Mutating a minibinder against a Bacillus alpha/beta hydrolase

The target, an alpha/beta hydrolase from Bacillus: MNKMVLLDGGYHHGKMNANYFAELYKGTKEGECPPRLLEEEITHYEKDFDEYTFDNKEAFIQSEKMVYSRWSPLIERAVYDLMRKEDNKVKWHATGDTARSVIKFQYKVYKTLKSHKIKNDILLLYCDLPDNYLEIRELQIKEFKKRIDITTKLYTDTGHLMHWDRPEEIAADVLHWFI

The starting binder: GFFNPLPADFSLDGRDKTLFFLASDFSKDPKKDKIRMSALVIVYDKKSGKVSIYPATISLSPDGIEIKLASDGSPDTKKKVSKVLEELLKKFFS

Here is the predicted structure of the unmutated complex.
């Protein structure tokens, strides 16, 4: 295995992320809280995932349409498969427990970067949405590059689920990387 | 997050193809015995260079792997692509 592609992932640095948003919101109502500890960050995302709840499938679809810059019948069919019915509501397939697991894994990756050389040639595809995340993504990627030799490409007007937002462009870049 | 397993070569209707897939938003939850992922499946025709793209969801559970392709392609094509992807995922998660 010589080559790898990362889709808006692998560079997360929990402490940098928390400090950035604490400073950004300093002096505002939201910023009156102390900087988040790891467990507080986990609890925040658990709540966000669990609150992504809708009365019916149509409401879920309408919310997803507002998030994607590019919507198609194919993506709509795929999004229907991401729904989970629970207690007469429609929720995201990923739960708060999923969010907890992801954040713990990201923090573990941060802690283990020093002790391991990644041997793969890595292409990191990342995105600019939401607007308030781009700066901290780039700061984290800059820190990531100090430890790992990676090639990066920014996709503009693109959300975290890049492979569904821009499937053709992502596919083309993946193919060029491997072929 | 995401990951990128090794490409898989296969034959479809007498044509040599390579399958790539990208998946994100997955986790293992032993209490629910199921993981579900958003994915993009890319099928490359080695001779013509033609690319076919399938948004997909993948579910992993003790009962096996369930793959749903969002595609206008024929049911036979979807079934064959899904079978190749299933075998690739078994190798990756074994």
């Amino acid at each position: 295995m010589n080559k790898m592609v990362l889709l808006d992932g692998g560079y997360h640095h929990g402490k940098m992320n928390a400090n950035y948003f604490a400073e950004l919101y300093k002096g505002t109502k939201e910023g009156e809280c102390p900087p988040r500890l790891l467990e507080e960050e986990i609890t925040h995302y658990e709540k966000d995932f669990d609150e992504y709840t809708f009365d019916n499938k149509e409401a879920f679809i309408q919310s997803e349409k507002m998030v994607y810059s590019r919507w198609s019948p194919l993506i709509e069919r795929a999004v229907y498969d991401l729904m989970r019915k629970e207690d007469n509501k429609v929720k995201w397939h990923a739960t708060g427990d999923t969010a907890r697991s992801v954040i713990k894994f990201q923090y573990k990756v941060y802690k283990t970067l020093k002790s391991h050389k990644i041997k793969n040639d890595i292409l990191l595809l990342y995105c600019d949405l939401p607007d308030n995340y781009l700066e901290i993504r780039e700061l984290q990627i800059k820190e990531f590059k100090k430890r790992i030799d990676i090639t990066t490409k920014l996709y503009t007007d693109t959300g975290h689920l890049m492979h569904w937002d821009r499937p053709e462009e992502i596919a083309a870049d993946v193919l060029h990387w491997f072929i | 997050g995401f990951f990128n397993p090794l490409p898989a070569d296969f034959s479809l209707d007498g044509r040599d193809k390579t399958l790539f897939f990208l998946a994100s938003d997955f986790s293992k939850d032993p209490k629910k015995d199921k993981i579900r992922m958003s994915a993009l499946v890319i099928v490359y025709d080695k001779k013509s260079g033609k690319v076919s793209i399938y948004p997909a969801t993948i579910s992993l559970s003790p009962d096996g792997i369930e793959i749903k392709l969002a595609s206008d392609g024929s049911p036979d094509t979807k079934k064959k692509v899904s079978k190749v992807l299933e075998e690739l995922l078994k190798k990756f998660f074994s």

Every structure and binding outcome here came from computation, and none was measured.

Round 1. We began with P55F, in the binder's fourth strand. With the starting design as the baseline, it left predicted affinity about where it was. The proline had rested against the target's L74, I75 and W164, and the phenylalanine kept those neighbours while reaching A78 and P167. This largely hydrophobic patch seemed to have room for a ring without rewarding it, and the proline stayed.

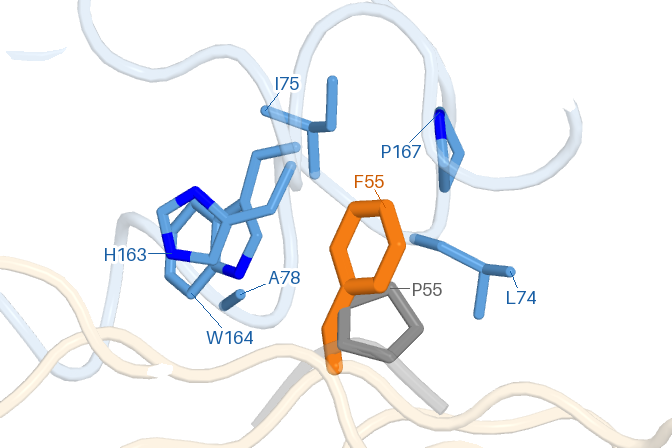
P55F, with the old side chain in gray, the new one in orange, and target residues including L74, I75, A78 and W164 in blue. Only one of the repeated predictions is pictured each time, with dashes for its possible hydrogen bonds; a bond that most other predictions lack is treated as absent in the text.

Round 2. Next came L22F in strand 2, S27D in a loop and Y44F in strand 3. Against the starting design, the predicted outcome was a loss. F22 added the target's V5 to L7 and V174, and D27 hydrogen-bonded to T98, which the serine had simply touched. But F44 kept L175 and let go of I179, and the binder's P55, K68 and A70 each lost a contact. Those losses may have outweighed the gains, though no single mutation could be blamed. All three were dropped.

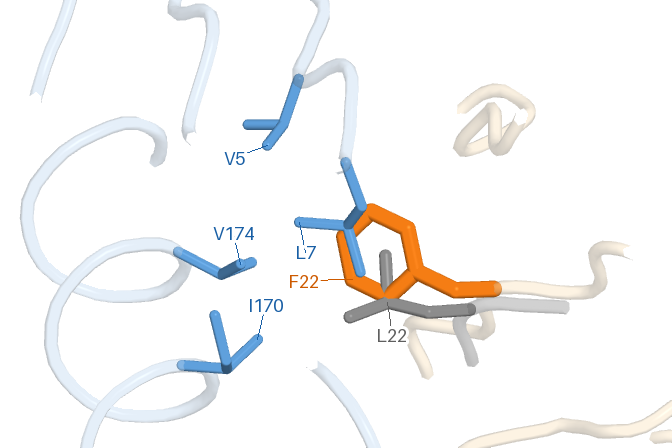
L22F beside the target's V5, L7, I170 and V174.

Round 3. Here was the call for N4I, in the N-terminal loop, with E66S, in strand 5: predicted binding was flat. N4 had only grazed the target's V5 and F178, and neither the isoleucine nor either residue at 66 held a lasting contact. The binder settled differently, bringing its F3 against V5 and F178, but both mutated positions looked peripheral, and we moved on without them.

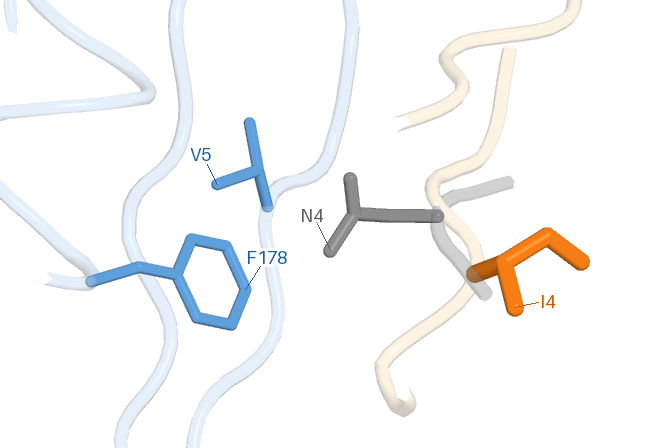
N4I with the target's V5 and F178.

Round 4. F26V and S71E, both in loops, together with A56G in strand 4, sharply lowered predicted affinity relative to the starting design. The direct changes were small: position 26 lost a faint touch on the target's V102, while 56 still skimmed W164 and 71 still skimmed L74 and R77. Yet the binder moved, and its P55 came away from I75 and W164. A glycine next door may have loosened the strand, but the contacts did not settle the cause. The set was discarded.

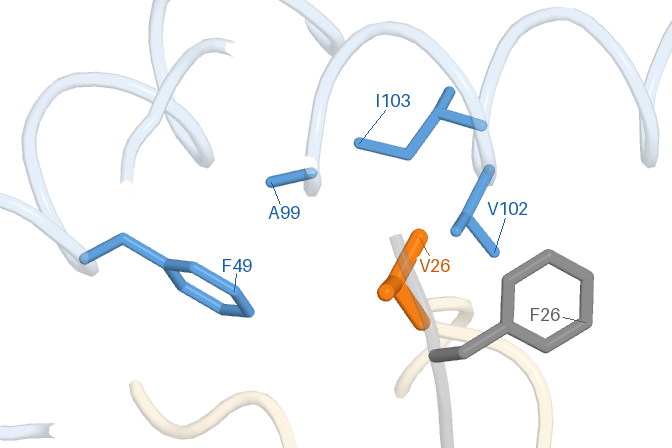
F26V near the target's F49, A99, V102 and I103, with the old binder laid onto the new pose.

Round 5. For I53N, in strand 4, the predicted outcome against the starting design was a wash. The isoleucine had lain across the target's P167, E168 and A171, whereas the polar asparagine reached only P167. Meanwhile the binder's N-terminal loop gained contacts with V5, F105 and F178, which may have compensated. The isoleucine remained.

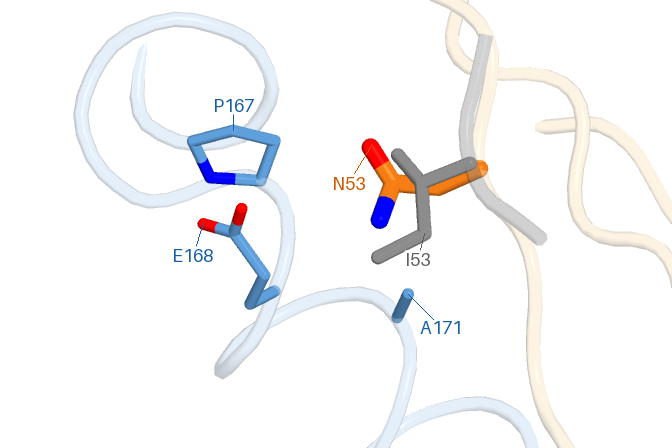
I53N against the target's P167, E168 and A171.

Round 6. The call for F2M in the N-terminal loop, with R36Y and I42Y in strand 3, was that predicted binding fell steeply. F2 had touched the target's L6, R36 had met H93 and hydrogen-bonded to the backbone of D81 and M83, and I42 had sat against A171, V174 and L175. The variant could not be placed reliably, so there were no new contacts to read. A tyrosine at 42 might have crowded that hydrophobic helix face, but this was only a guess. None was kept.

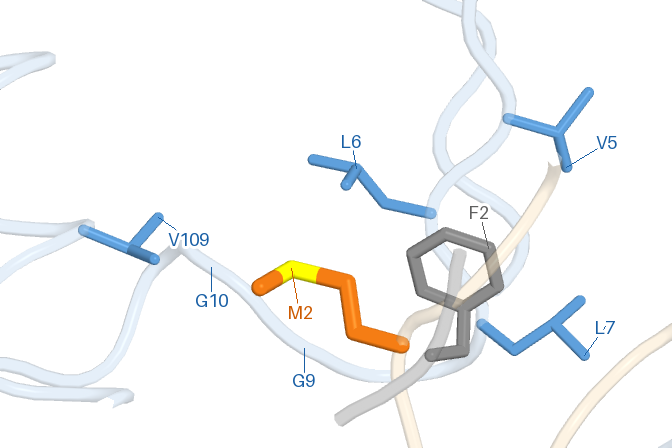
F2M with the target's V5, L6, L7, G9, G10 and V109.

Round 7. With the starting design still the baseline, D29A in a loop, P55G in strand 4 and K68Q in strand 5 greatly lowered predicted affinity. Again the placement was too uncertain to interpret. D29 had been near the target's like-charged D97, P55 had covered L74, I75 and W164, and K68 had formed a salt bridge with D81. Stripping a hydrophobic side chain and a charge pair at once could plausibly have done the damage, and the trio was rejected.

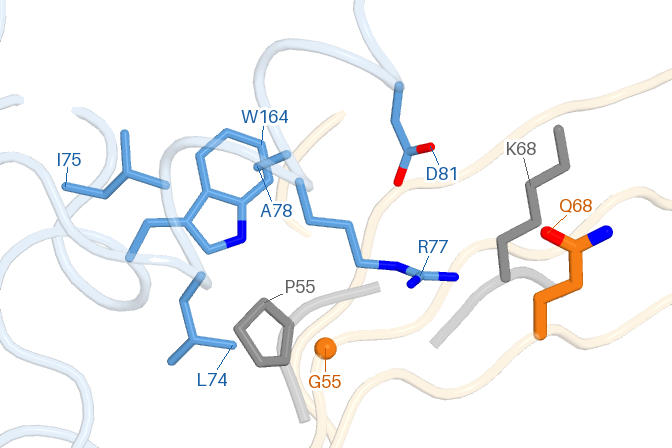
P55G and K68Q with the target's L74, I75, R77, A78, D81 and W164.

Round 8. For D29N alone, the predicted outcome over the starting design was a gain. The loop aspartate had put a negative charge near the target's D97, while the asparagine, similar in shape but neutral, made no lasting contact. Relief of repulsion was the likely reason, although the binder's D25 also gained a hydrogen bond to Q106. D29A had removed the same charge, but its companions could have masked any benefit. This became the best design so far.

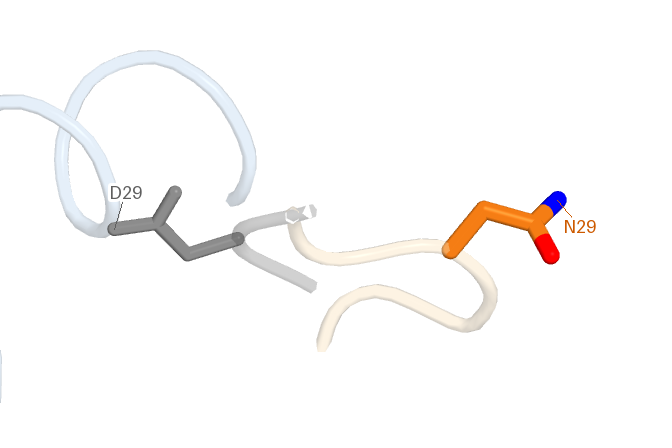
D29N, with the old binder laid onto the new pose and no target residue near enough to draw.

Round 9. Here was the call for P7E, in the N-terminal loop: predicted binding was down from the best design so far. The proline had held no persistent contact, and the glutamate merely brushed the target's M1. Elsewhere, the binder's G1 lost a backbone hydrogen bond to the target's L7, and its D33 came near the like-charged D97. Proline restricts the backbone, so it may have been helping to position the loop. It was retained.

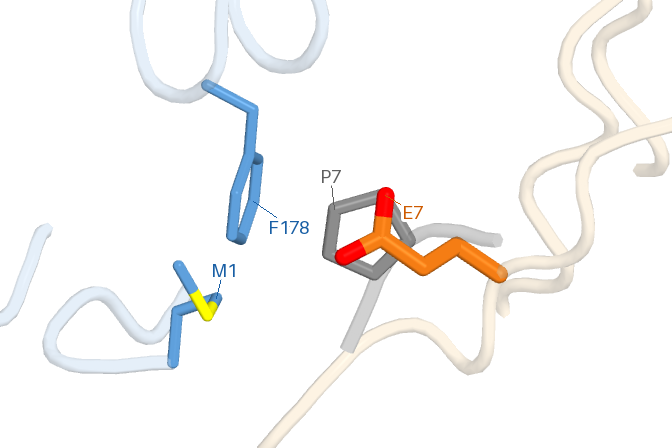
P7E with the target's M1 and F178.

Round 10. R36F and S38E in strand 3, with I53L in strand 4, raised predicted affinity above the best design so far. F36 stayed against the target's H93 but gave up the arginine's hydrogen bond to the D81 backbone. E38 preserved the serine's backbone hydrogen bond to H163 and its contact with W164, then reached further, touching L82 and L161 and hydrogen-bonding to H93. L53 had the same neighbours as the isoleucine. The glutamate's reach was an attractive explanation, though this round could not separate the mutations. All three were carried forward.

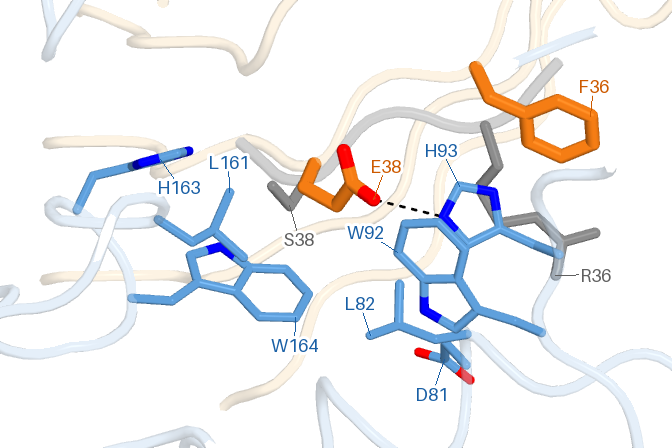
S38E and R36F among the target's D81, L82, H93, L161, H163 and W164.

Round 11. For P55L in strand 4 with K68R in strand 5, the predicted outcome against the new best design was a wash. The leucine added the target's A78 to L74, I75 and W164, and the arginine lay against D81 as the lysine had. As in round 1, a larger hydrophobic residue at 55 seemed to be tolerated without paying off, and position 68 kept its positive charge. Neither mutation was adopted.

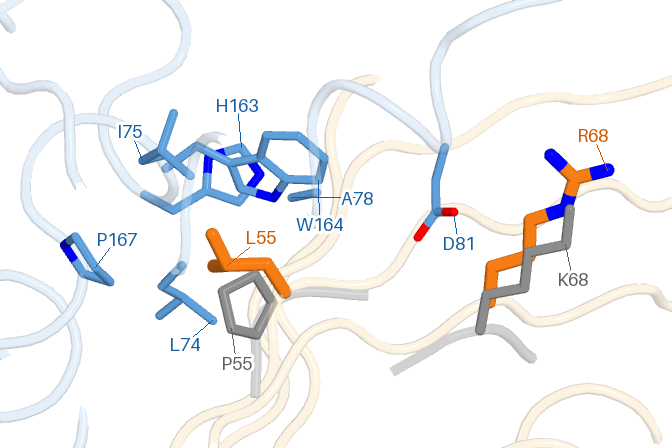
P55L and K68R with the target's L74, I75, A78, D81 and W164.

Round 12. The call for P5A, in the N-terminal loop, was that predicted binding held level. Neither residue had a lasting contact with the target. The binder's F2 and F26 picked up V109 and F105, and its L22 lost H163, to no clear net effect. This proline seemed to matter less than P7, but it was left in place.

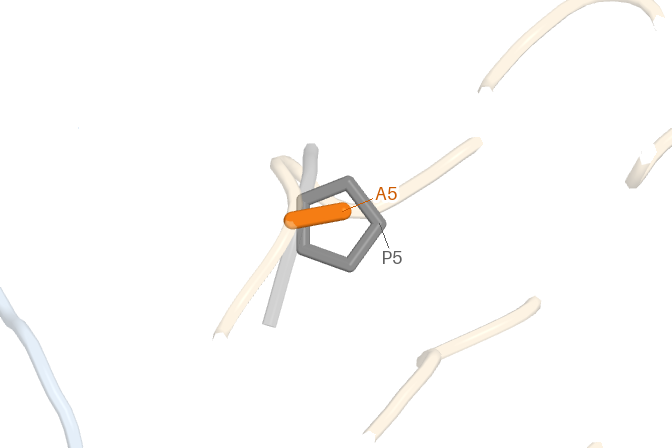
P5A, with no target residue close enough to be drawn.

Round 13. With the best design so far as the baseline, L53I and T57V, both in strand 4, raised predicted affinity. Position 53 returned to its original isoleucine, still against the target's P167, E168 and A171. At 57, valine replaced the threonine's hydroxyl with a methyl, keeping D81 and W164 and adding L82 and H93. A nonpolar side chain probably suited a site lined by leucine and tryptophan, though the valine was never tested alone. Both mutations were carried forward.

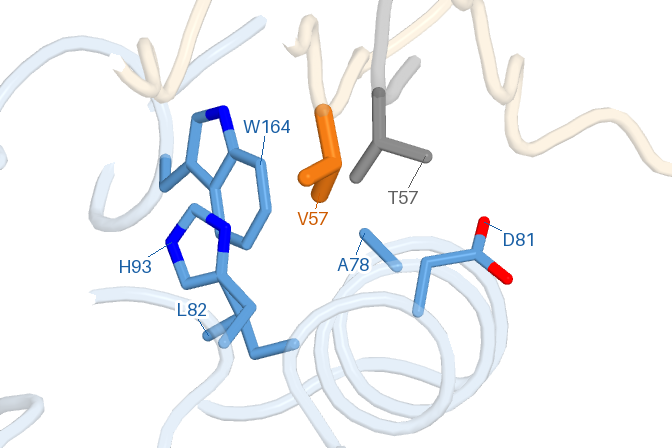
T57V among the target's A78, D81, L82, H93 and W164.

Round 14. For F20H, in strand 2, the predicted outcome against that design was a large loss. The phenylalanine had nestled against L175, F178 and I179 at the target's C-terminal end. The histidine kept F178 and touched V174 but lost L175 and I179, and the binder moved on the target. A smaller, polar ring was apparently a poor match for so hydrophobic a surface, and F20 stayed.

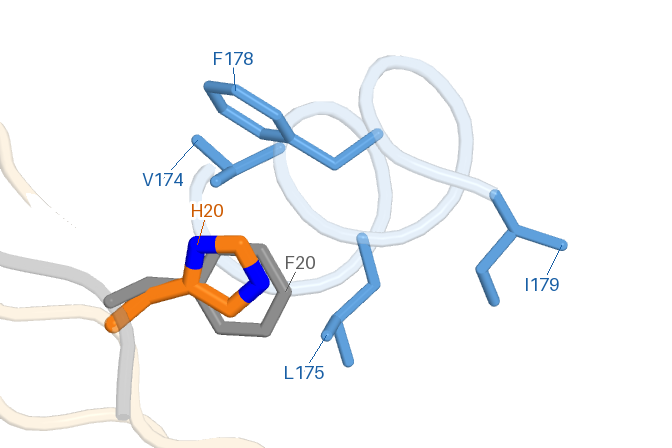
F20H against the target's V174, L175, F178 and I179.

Round 15. Here was the call for E38I, in strand 3: predicted binding was down. The isoleucine still touched the target's L82, L161 and W164, and the backbone hydrogen bond to H163 survived, but the hydrogen bond to H93 was gone. That suggested the glutamate offered more than bulk, with its carboxylate finding a partner that isoleucine could not use. The glutamate was kept.

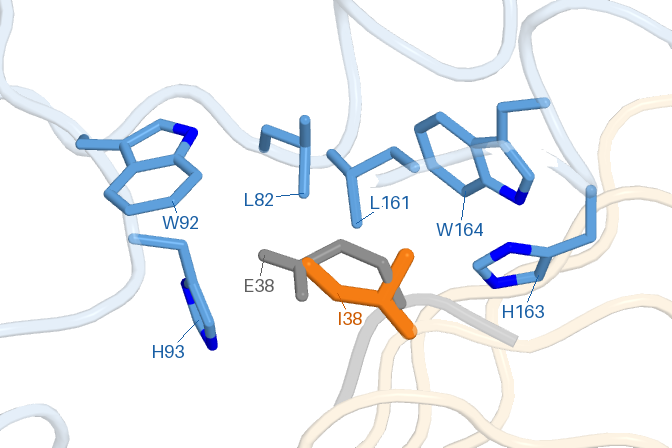
E38I among the target's L82, H93, L161, H163 and W164.

Round 16. D25E in a loop, with K68P in strand 5, sharply lowered predicted affinity relative to the best design so far. The aspartate had only grazed the target's V102 and Q106, and the longer glutamate hydrogen-bonded to Q106. The proline, however, all but lost the lysine's contact with D81. It also lacked a positive charge and a backbone NH for strand pairing, making it the likelier culprit. The pair was dropped.

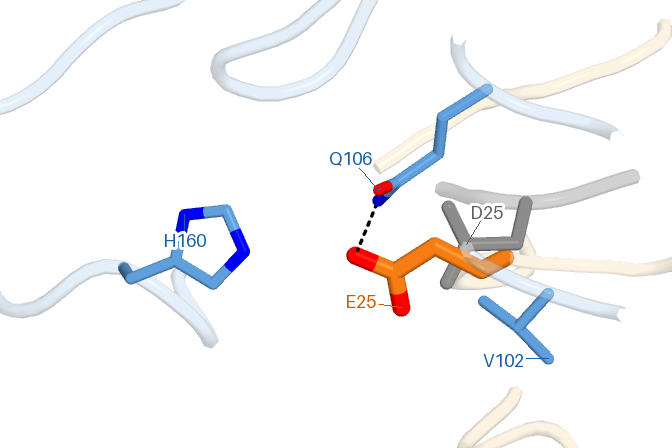
D25E with the target's V102, Q106 and H160.

Round 17. For K28Y in a loop, A39G in strand 3 and A70V in strand 5, the predicted outcome against the best design so far was a heavy loss. K28 had lightly touched the target's T98, S101, V102 and F105, A39 had hydrogen-bonded through its backbone to W164, and A70 had sat against R77 and A78. No trustworthy placement emerged for the variant. Glycine might have loosened the strand, or the larger residues might have crowded the target, but the cause remained open. None was adopted.

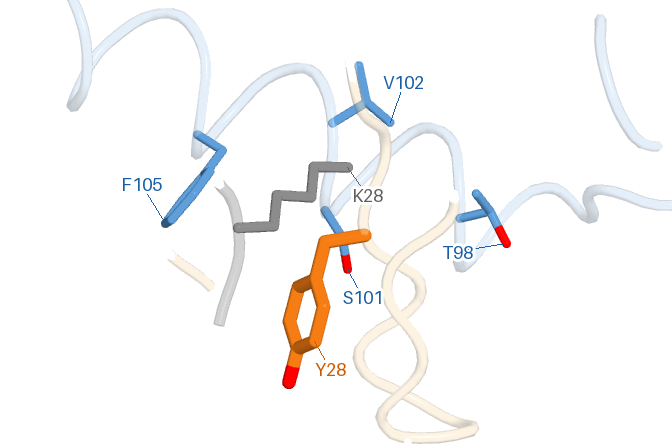
K28Y near the target's T98, S101, V102 and F105, with the variant laid onto the earlier design's pose.

The best design overall came from round 13 and differed from the start by D29N, R36F, S38E and T57V. It was predicted to bind far better than the starting design, with a confidently modelled interface.

Its sequence: GFFNPLPADFSLDGRDKTLFFLASDFSKNPKKDKIFMEALVIVYDKKSGKVSIYPAVISLSPDGIEIKLASDGSPDTKKKVSKVLEELLKKFFS

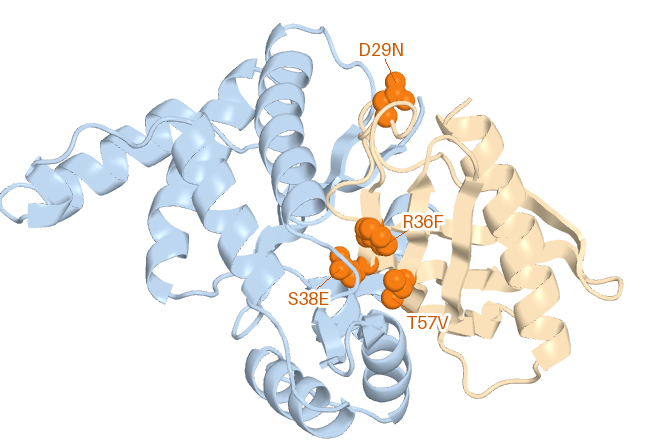
The final complex, with the target in pale blue, the binder in pale orange and the side chains that differ from the start as orange spheres.

So what did this target want? The predictions favored a sheet of mostly hydrophobic side chains laid across its helices. The binder's F20, L22, L40, I42, Y44, V51 and I53 covered the stretch from H163 to I179, with phenylalanine strongly preferred over histidine at 20, while 53 was more forgiving. Around the target's W164, the favored design had proline at 55, where larger hydrophobic residues were tolerated, valine at 57, and backbone hydrogen bonds from 38 and 39 to H163 and W164. Near the target's H93, it had phenylalanine at 36 and a glutamate at 38 long enough to supply a hydrogen bond.

At the edges, the predictions favored a neutral residue at 29, near the target's D97, and keeping the proline at 7. They were also consistent with a need for a positive side chain at 68, facing D81. They argued against negative charge near D97 and a polar ring at 20. Putting glycine or proline into the binding strands also looked risky, although those mutations were only ever tried alongside others.